# Shaping a minibinder to the surface of HsaB

The binder covers a mixed surface on HsaB, the reductase subunit of a bacterial flavin-dependent monooxygenase. Target residues V25, A40, C87, L88, F154 and F159 form a largely nonpolar patch. Around it lie a polar stretch from Q59 to T64, a basic loop bearing K93 and R97, and a helix presenting I12, R15 and K16.

Target sequence: MIDIDPFDHDAIRLRKAFGCFPSGVTAVCATVDGEPVGMAASSFTSVSVTPPLVSVCVQDTSETWPRLRTRTRLGLSVLAEGHDETCLSLSNKTGDRFAKVEWDQSVQGSIFVHGASLWLDCSLHAELPAGDHAIVVLEVHGLRADPDTPPLVFHGSRFRRLAAL

The starting binder has 91 residues and meets this surface mainly through a long loop and its second helix.

Starting sequence: GYKLDLSGVKYDEDSPHPFIDLLTLPQLRDLRRGVRRALRELRRIEREMERAGESGSPDMKYVRKKIAVAELDLAFAEHAIEEKEAEERRQ

Predicted structure:
């Protein structure tokens, strides 16, 4: 019998419980004022095929997102095995997020991380408030997929490697 | 009136730190130090705004949100440090 305990509002316990859901890591990046700007998120979800929509969640106090949302285009990169340092660099709260990141810029200002398994060239479609975050919905205008590239997987507070069955 | 200036707060709270347990112990200690510095500055700004009569303003609401997020990040960092220190003692 599965017994569900009432939630006790312990934020540390909740964060660890969310880690039971295996996720990818997506970099969301663009050039702003001539400099690379971006962040890493584990909340990427496909949303719609027609129109082609994806989503990520951003903290409502983010200082990065207000800069990114001003751009016509945003580059999304689904990170791959070997991007451990790239993920941590893009999550840096106090330093240069791009110091250990290899990237290209499109003519429309999207930034794409080298070696990713999927690249999406997007524009902002909608922002939906959701508690202490917003669900940011992005429309896809272009993509490139390298499906044989092994993804970076986050689960149980660790990076994991996928195994063949 | 009062003009809010957050330029001295060098801390971006764009998400809870989901990858915090991947940080090394030195990196966690650096994070904790940075969050503590940010909290000191945010709390100083909050007191300035209280003295300026801004306690009910939208700007004060925003500052208090940033304090709450920074306090949460500090709790995450301190918990992760405790876990890492316990792991090193078992090795």
């Amino acid at each position: 019998m599965i017994d569900i305990d009432p939630f006790d509002h312990d934020a540390i316990r909740l964060r660890k419980a969310f880690g039971c859901f295996p996720s990818g890591v997506t970099a969301v990046c663009a050039t702003v004022d001539g400099e690379p700007v971006g962040m890493a998120a584990s909340s990427f979800t496909s949303v719609s095929v027609t129109p082609p929509l994806v989503s990520v969640c951003v903290q409502d106090t983010s200082e990065t997102w207000p800069r990114l949302r001003t751009r016509t285009r945003l580059g999304l990169s689904v990170l791959a095995e070997g991007h451990d340092e790239t993920c941590l660099s893009l999550s840096n709260k106090t330093g240069d997020r791009f110091a250990k990141v290899e990237w290209d810029q499109s003519v429309q200002g999207s930034i794409f991380v080298h070696g990713a398994s999927l690249w999406l060239d997007c524009s902002l479609h909608a922002e939906l408030p959701a508690g202490d975050h917003a669900i940011v919905v992005l429309e896809v205008h272009g993509l490139r997929a390298d499906p044989d590239t092994p993804p970076l997987v986050f689960h149980g507070s660790r990076f994991r490697r996928l195994a063949a069955l | 009136g009062y003009k809010l200036d957050l330029s001295g707060v060098k801390y971006d709270e764009d998400s809870p730190h989901p990858f915090i347990d991947l940080l090394t112990l030195p990196q966690l200690r650096d994070l904790r130090r940075g969050v503590r510095r940010a909290l000191r500055e945010l709390r100083r700004i909050e007191r300035e705004m209280e003295r300026a009569g801004e306690s009910g303003s939208p700007d004060m609401k925003y500052v208090r949100k940033k304090i709450a997020v920074a306090e949460l990040d500090l709790a995450f960092a301190e918990h992760a440090i405790e876990e890492k220190e316990a792991e090193e003692r078992r090795q």

All structures here are predictions, and every verdict on binding is computed from them, not measured. Each variant is made from the best design so far, called the reference, and compared with it. Changes always refer to binder residues.

## The loop and the polar stretch

The first variant combines D14→L, F19→L and L23→M in the loop, and is computed to be unfavorable. Leucine at 14 cannot keep the aspartate's salt bridge with target R97. F19 lies against target V25, A40, S42, C87 and F154, whereas the smaller leucine retains only C87. Position 23 grazes target L88 either way. Lost charge pairing and poorer packing probably both matter, and the starting design remains the reference.

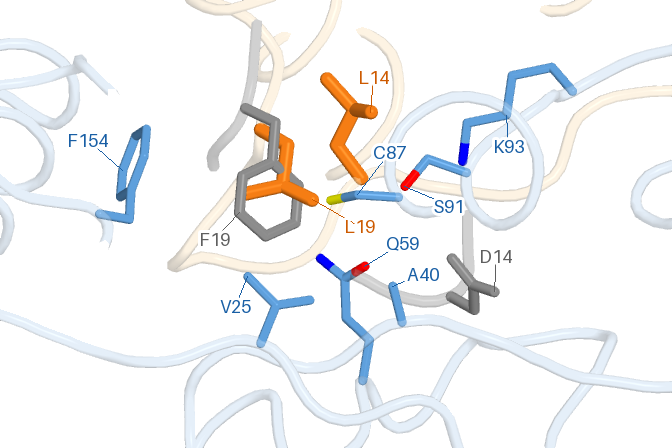
F19→L and D14→L near target V25, A40, Q59, C87, K93 and F154, with old side chains gray, new ones orange and target residues blue. The close-ups each come from a single predicted structure, whose polar contacts are dashed; the text counts only contacts that most of the models share.

Pairing E13→N in the loop with V69→H in the second helix is computed to be favorable. E13 sits near the like charge of target E63, while neutral asparagine hydrogen-bonds to target Q59 and rests on K93. Histidine reaches farther than valine, forming hydrogen bonds with target Q59 and D60. Either change could be responsible, and both enter the reference.

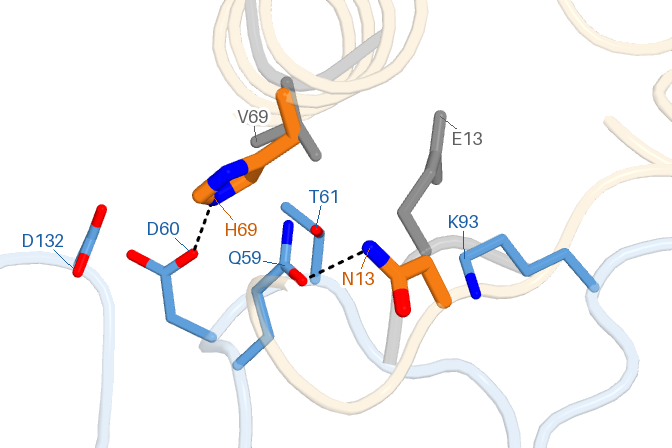
E13→N and V69→H beside target Q59, D60, T61, K93 and D132.

## The charged rim and the nonpolar patch

With D21→R, K66→N and A75→V, the computed result is unfavorable. Loop residue 21 loses its salt bridge with target R15, and helix residue 66 loses its own with target E63. Valine's added packing on target I12 apparently cannot compensate, so the changes are dropped.

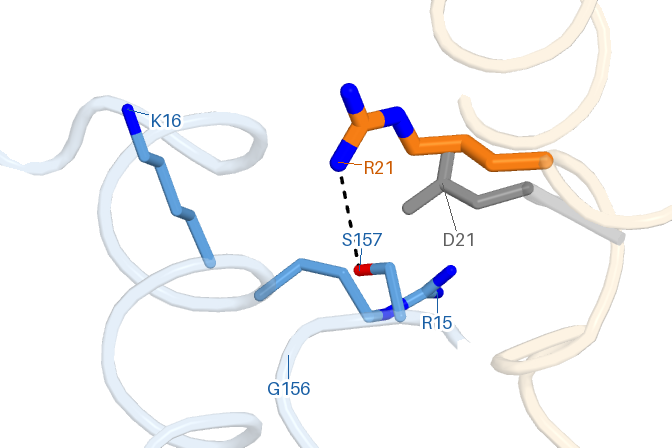
D21→R near target R15, K16 and S157.

The combination of L22→A, H69→A and H79→D is computed to be neutral. L22 touches target L88, F154, R158 and F159, but alanine keeps only F159. Position 69 gives up its hydrogen bonds, while D79 gains a salt bridge with target K16. That gain may offset the losses, or the lost contacts may be worth little. The reference stands.

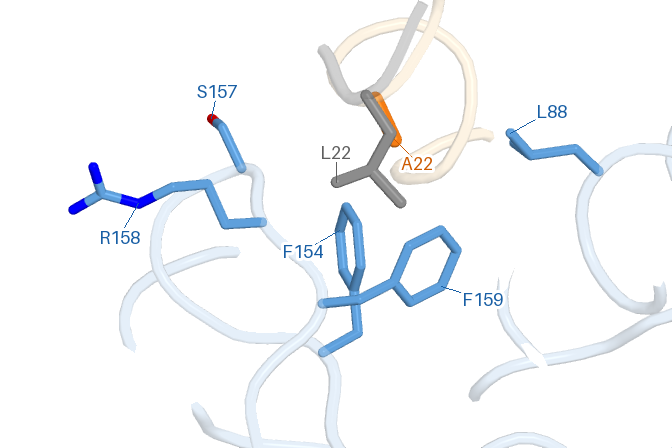
L22→A against target L88, F154, R158 and F159.

## Around binder position 14

A variant carrying Y11→F, D14→G and Y62→A is computed to be unfavorable and is set aside. Position 11 slips away from target K93, and alanine at helix position 62 loses the tyrosine's hydrogen bond and packing with target T61. Glycine gives up D14's links to target Q59, S62 and R97.

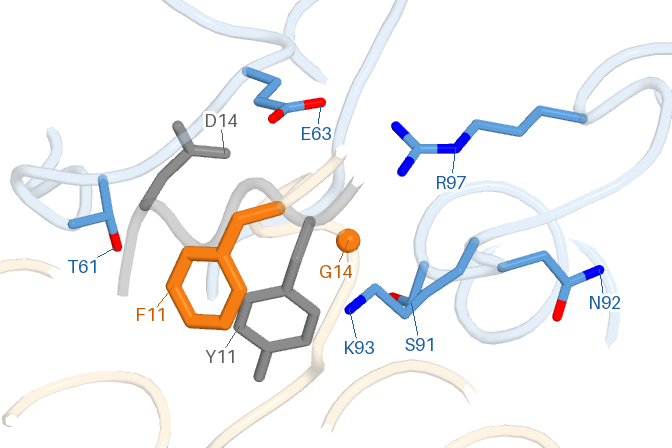
D14→G and Y11→F near target T61, E63, K93 and R97, with the old binder laid onto the new pose.

When D14→G comes with L22→P, the computed effect is negligible. Glycine again loses the aspartate's bonds, and proline retains target F154 and F159 from the leucine's contacts. D14 is thus dispensable in this setting, which suggests that positions 11 and 62 contribute to the previous setback, unless proline masks a cost here. Neither change is kept.

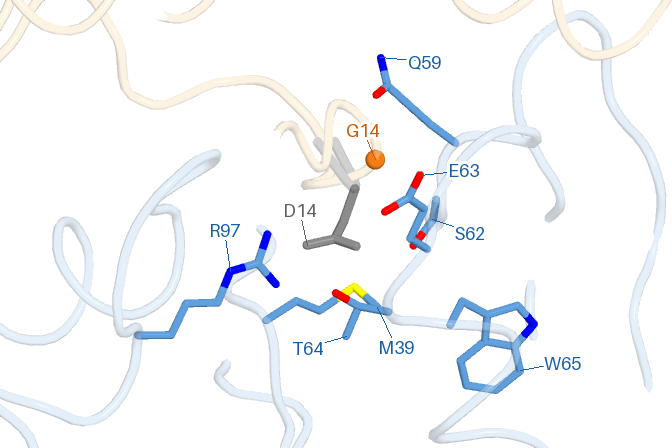
D14→G beside target M39, Q59, S62 and R97.

## Target S42 and its neighbors

Together, P18→E, R33→E and K65→R are computed to be favorable, and they form the new reference. Proline only brushes target S42, whereas glutamate hydrogen-bonds to both its backbone and its side chain. Position 33, in the first helix, has no lasting target contact before or after, and R65 preserves the lysine's salt bridge with target D60. E18 is the likeliest contributor, though it is not tested alone.

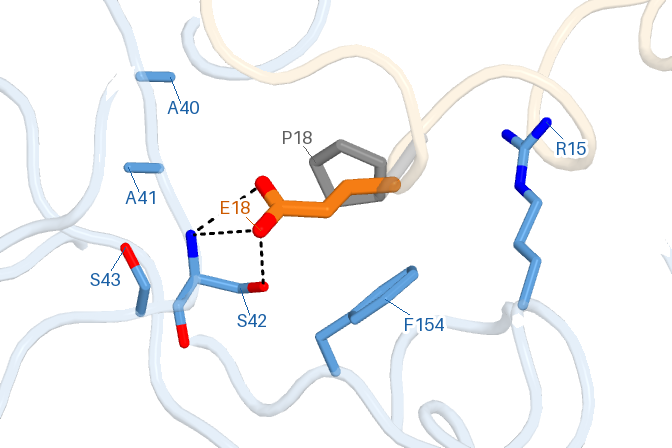
P18→E near target A41, S42 and S43.

The pair D14→F and F19→Y is computed to be unfavorable. Phenylalanine at 14 abandons the aspartate's polar network and merely skims target K93. Tyrosine at 19 gains hydrogen bonds with target S42 but loses packing on V25, A40, A41 and S91, perhaps because its hydroxyl suits this greasy recess poorly. Both are discarded.

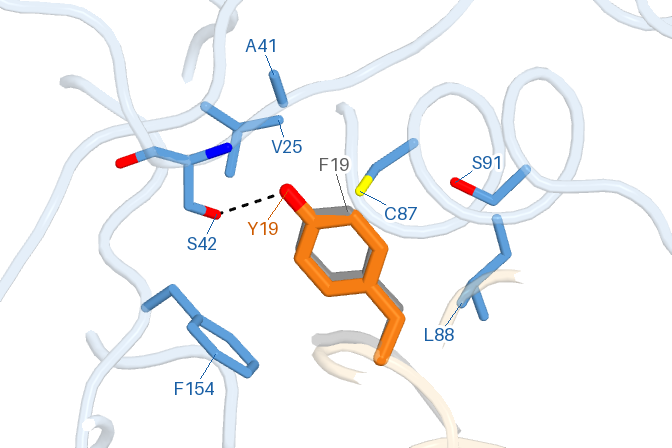
F19→Y among target V25, A41, S42, C87, S91 and F154.

## Polar contacts across the site

Introducing K10→R, D14→E and E83→M also gives an unfavorable prediction, leaving the reference as it is. Position 10 stays peripheral. The longer E14 still pairs with target R97 but loses the backbone bond to Q59, and binder D12 loses bonds to target T64 and R97. At helix position 83, uncharged methionine forfeits the salt bridge with target K16. Keeping the charge at 14 is not enough to carry this combination.

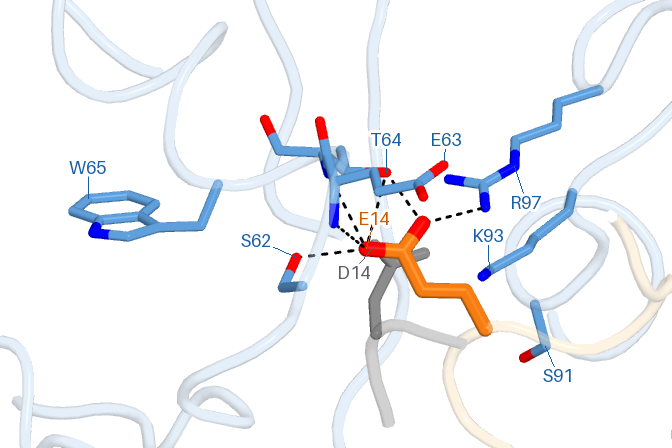
D14→E near target S62, T64 and R97, with the old binder laid onto the new pose.

H17→D, E18→D and H69→Y are computed to make little difference and are not adopted. The shorter D18 lets go of target S42, but D17, replacing a histidine that rests on target R15, takes over hydrogen bonding to that serine. Tyrosine keeps H69's bond to target D60. It seems that either loop position can supply a partner for target S42.

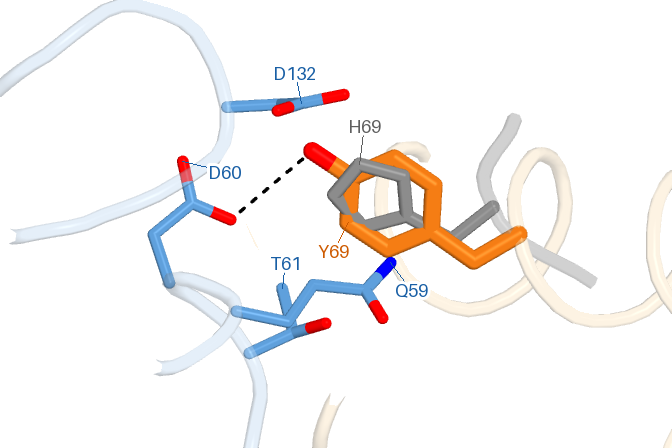
H69→Y beside target Q59, D60, T61 and D132.

## The target helix and the loop's footing

The variant with D21→N, A75→S and F76→L is computed to be unfavorable and goes no further. N21 loses the aspartate's hydrogen bond to target S157, while position 75 remains marginal. F76 spans target A11, I12 and R15, but leucine misses A11, so a broad ring may cover this helix better.

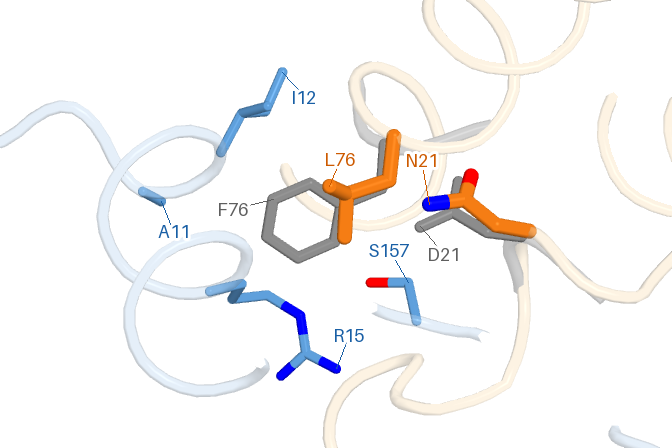
F76→L and D21→N near target A11, I12, R15 and S157.

For N13→Q with E18→R, the computed outcome is unfavorable, and the reference holds. Glutamine keeps the backbone bond to target Q59 but leaves K93. Arginine retains a hydrogen bond to target S42, loses the one to its backbone, and reaches target F18 and F154. These new contacts bring no net benefit, possibly because they put positive charge near target R15.

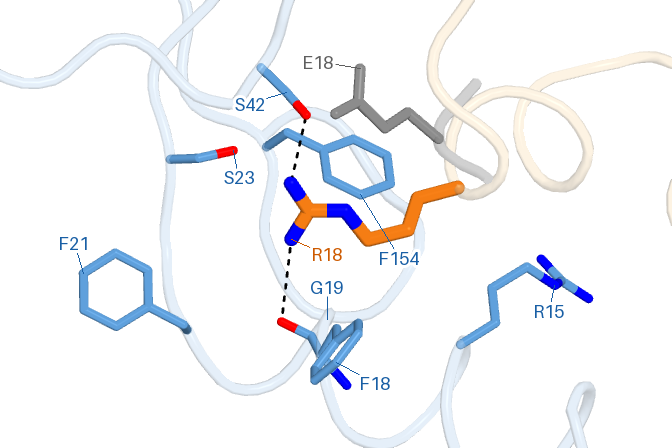
E18→R near target R15, F18, S42 and F154.

Combining L22→P, H69→A and A75→E is computed to be favorable, and all three are carried forward. Proline keeps only target F159, and alanine gives up the histidine's bond to target D60. E75 packs on target I12, though near the like charge of target D10. Elsewhere, binder H17, F19 and I20 gain packing on target F18, F159 and K93, respectively. The changed residues' own contacts do not readily explain the gain; proline may help by stiffening the loop.

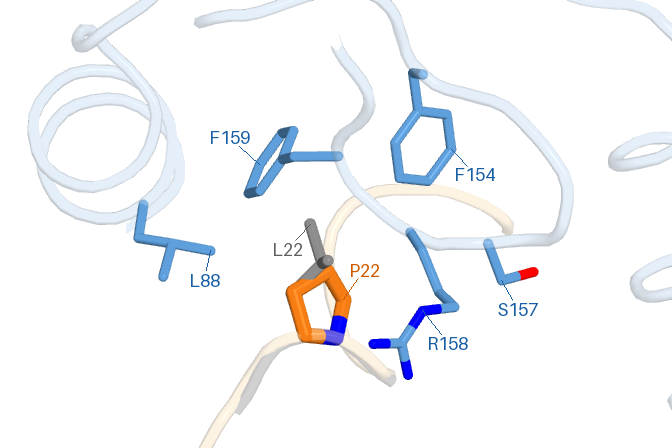
L22→P beside target L88, F154, R158 and F159.

## The loop against the basic residues

D12→K, D21→G and E83→D are computed to be strongly unfavorable and are rejected. D12 hydrogen-bonds to target E63 and T64 and pairs with R97; lysine loses those bonds and sets a positive charge against target K93 and R97. G21 loses the salt bridge with target R15, and the shorter D83 scarcely reaches target K16. The large drop plausibly reflects several acidic anchors failing at once.

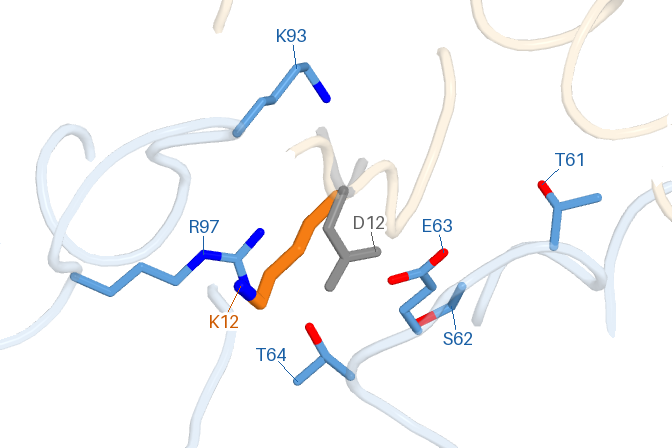
D12→K near target E63, T64, K93 and R97.

A variant with H17→S and K61→R is computed to be unfavorable and is not kept. Serine trades the histidine's packing on target R15 and F18 for a backbone hydrogen bond to R15. Helix position 61 has no persistent target contact in either form. The lost packing, along with binder D12 and D14 losing backbone bonds, offers the likelier explanation.

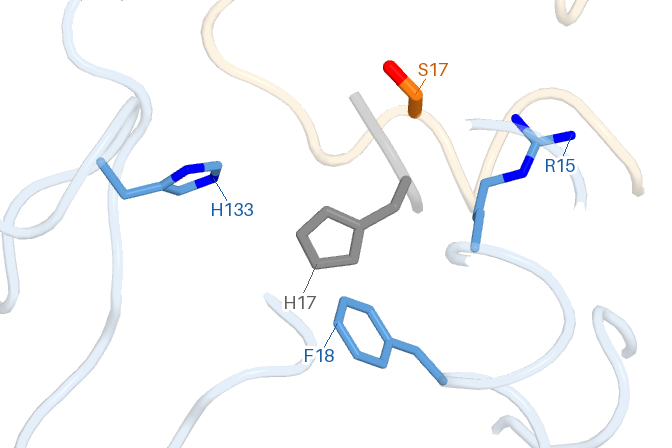
H17→S beside target R15, F18 and H133.

## What HsaB wants from a binder

The best design carries E13→N, P18→E, L22→P, R33→E, K65→R, V69→A and A75→E. It is computed to be far more favorable than the start, with a confidently predicted interface.

Final sequence: GYKLDLSGVKYDNDSPHEFIDPLTLPQLRDLREGVRRALRELRRIEREMERAGESGSPDMKYVRRKIAAAELDLEFAEHAIEEKEAEERRQ

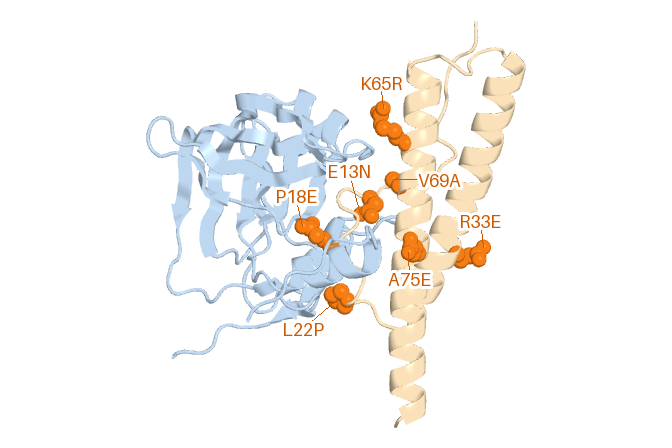
The whole final complex, with the target pale blue, the binder pale orange and side chains that differ from the start as orange spheres.

Because changes come in groups, individual preferences remain inferences. The predictions favor phenylalanine at binder position 19 in the nonpolar patch, with aromatic side chains at 62 and 76 covering target T61 and I12. They favor acids facing the basic rim: binder D12 and, less strictly, D14 at target R97, D21 at target R15, and E83 at target K16. Basic side chains at binder 65 and 66 complement target D60 and E63. The loop does best with asparagine at 13, histidine at 17 and an acidic hydrogen-bond partner for target S42, while positions 22 and 69 need little bulk.

The predictions argue against positive charge at binder positions 12, 18 and 21, bulky nonpolar residues at 14, leucine or tyrosine at 19, and stripping away several salt bridges together.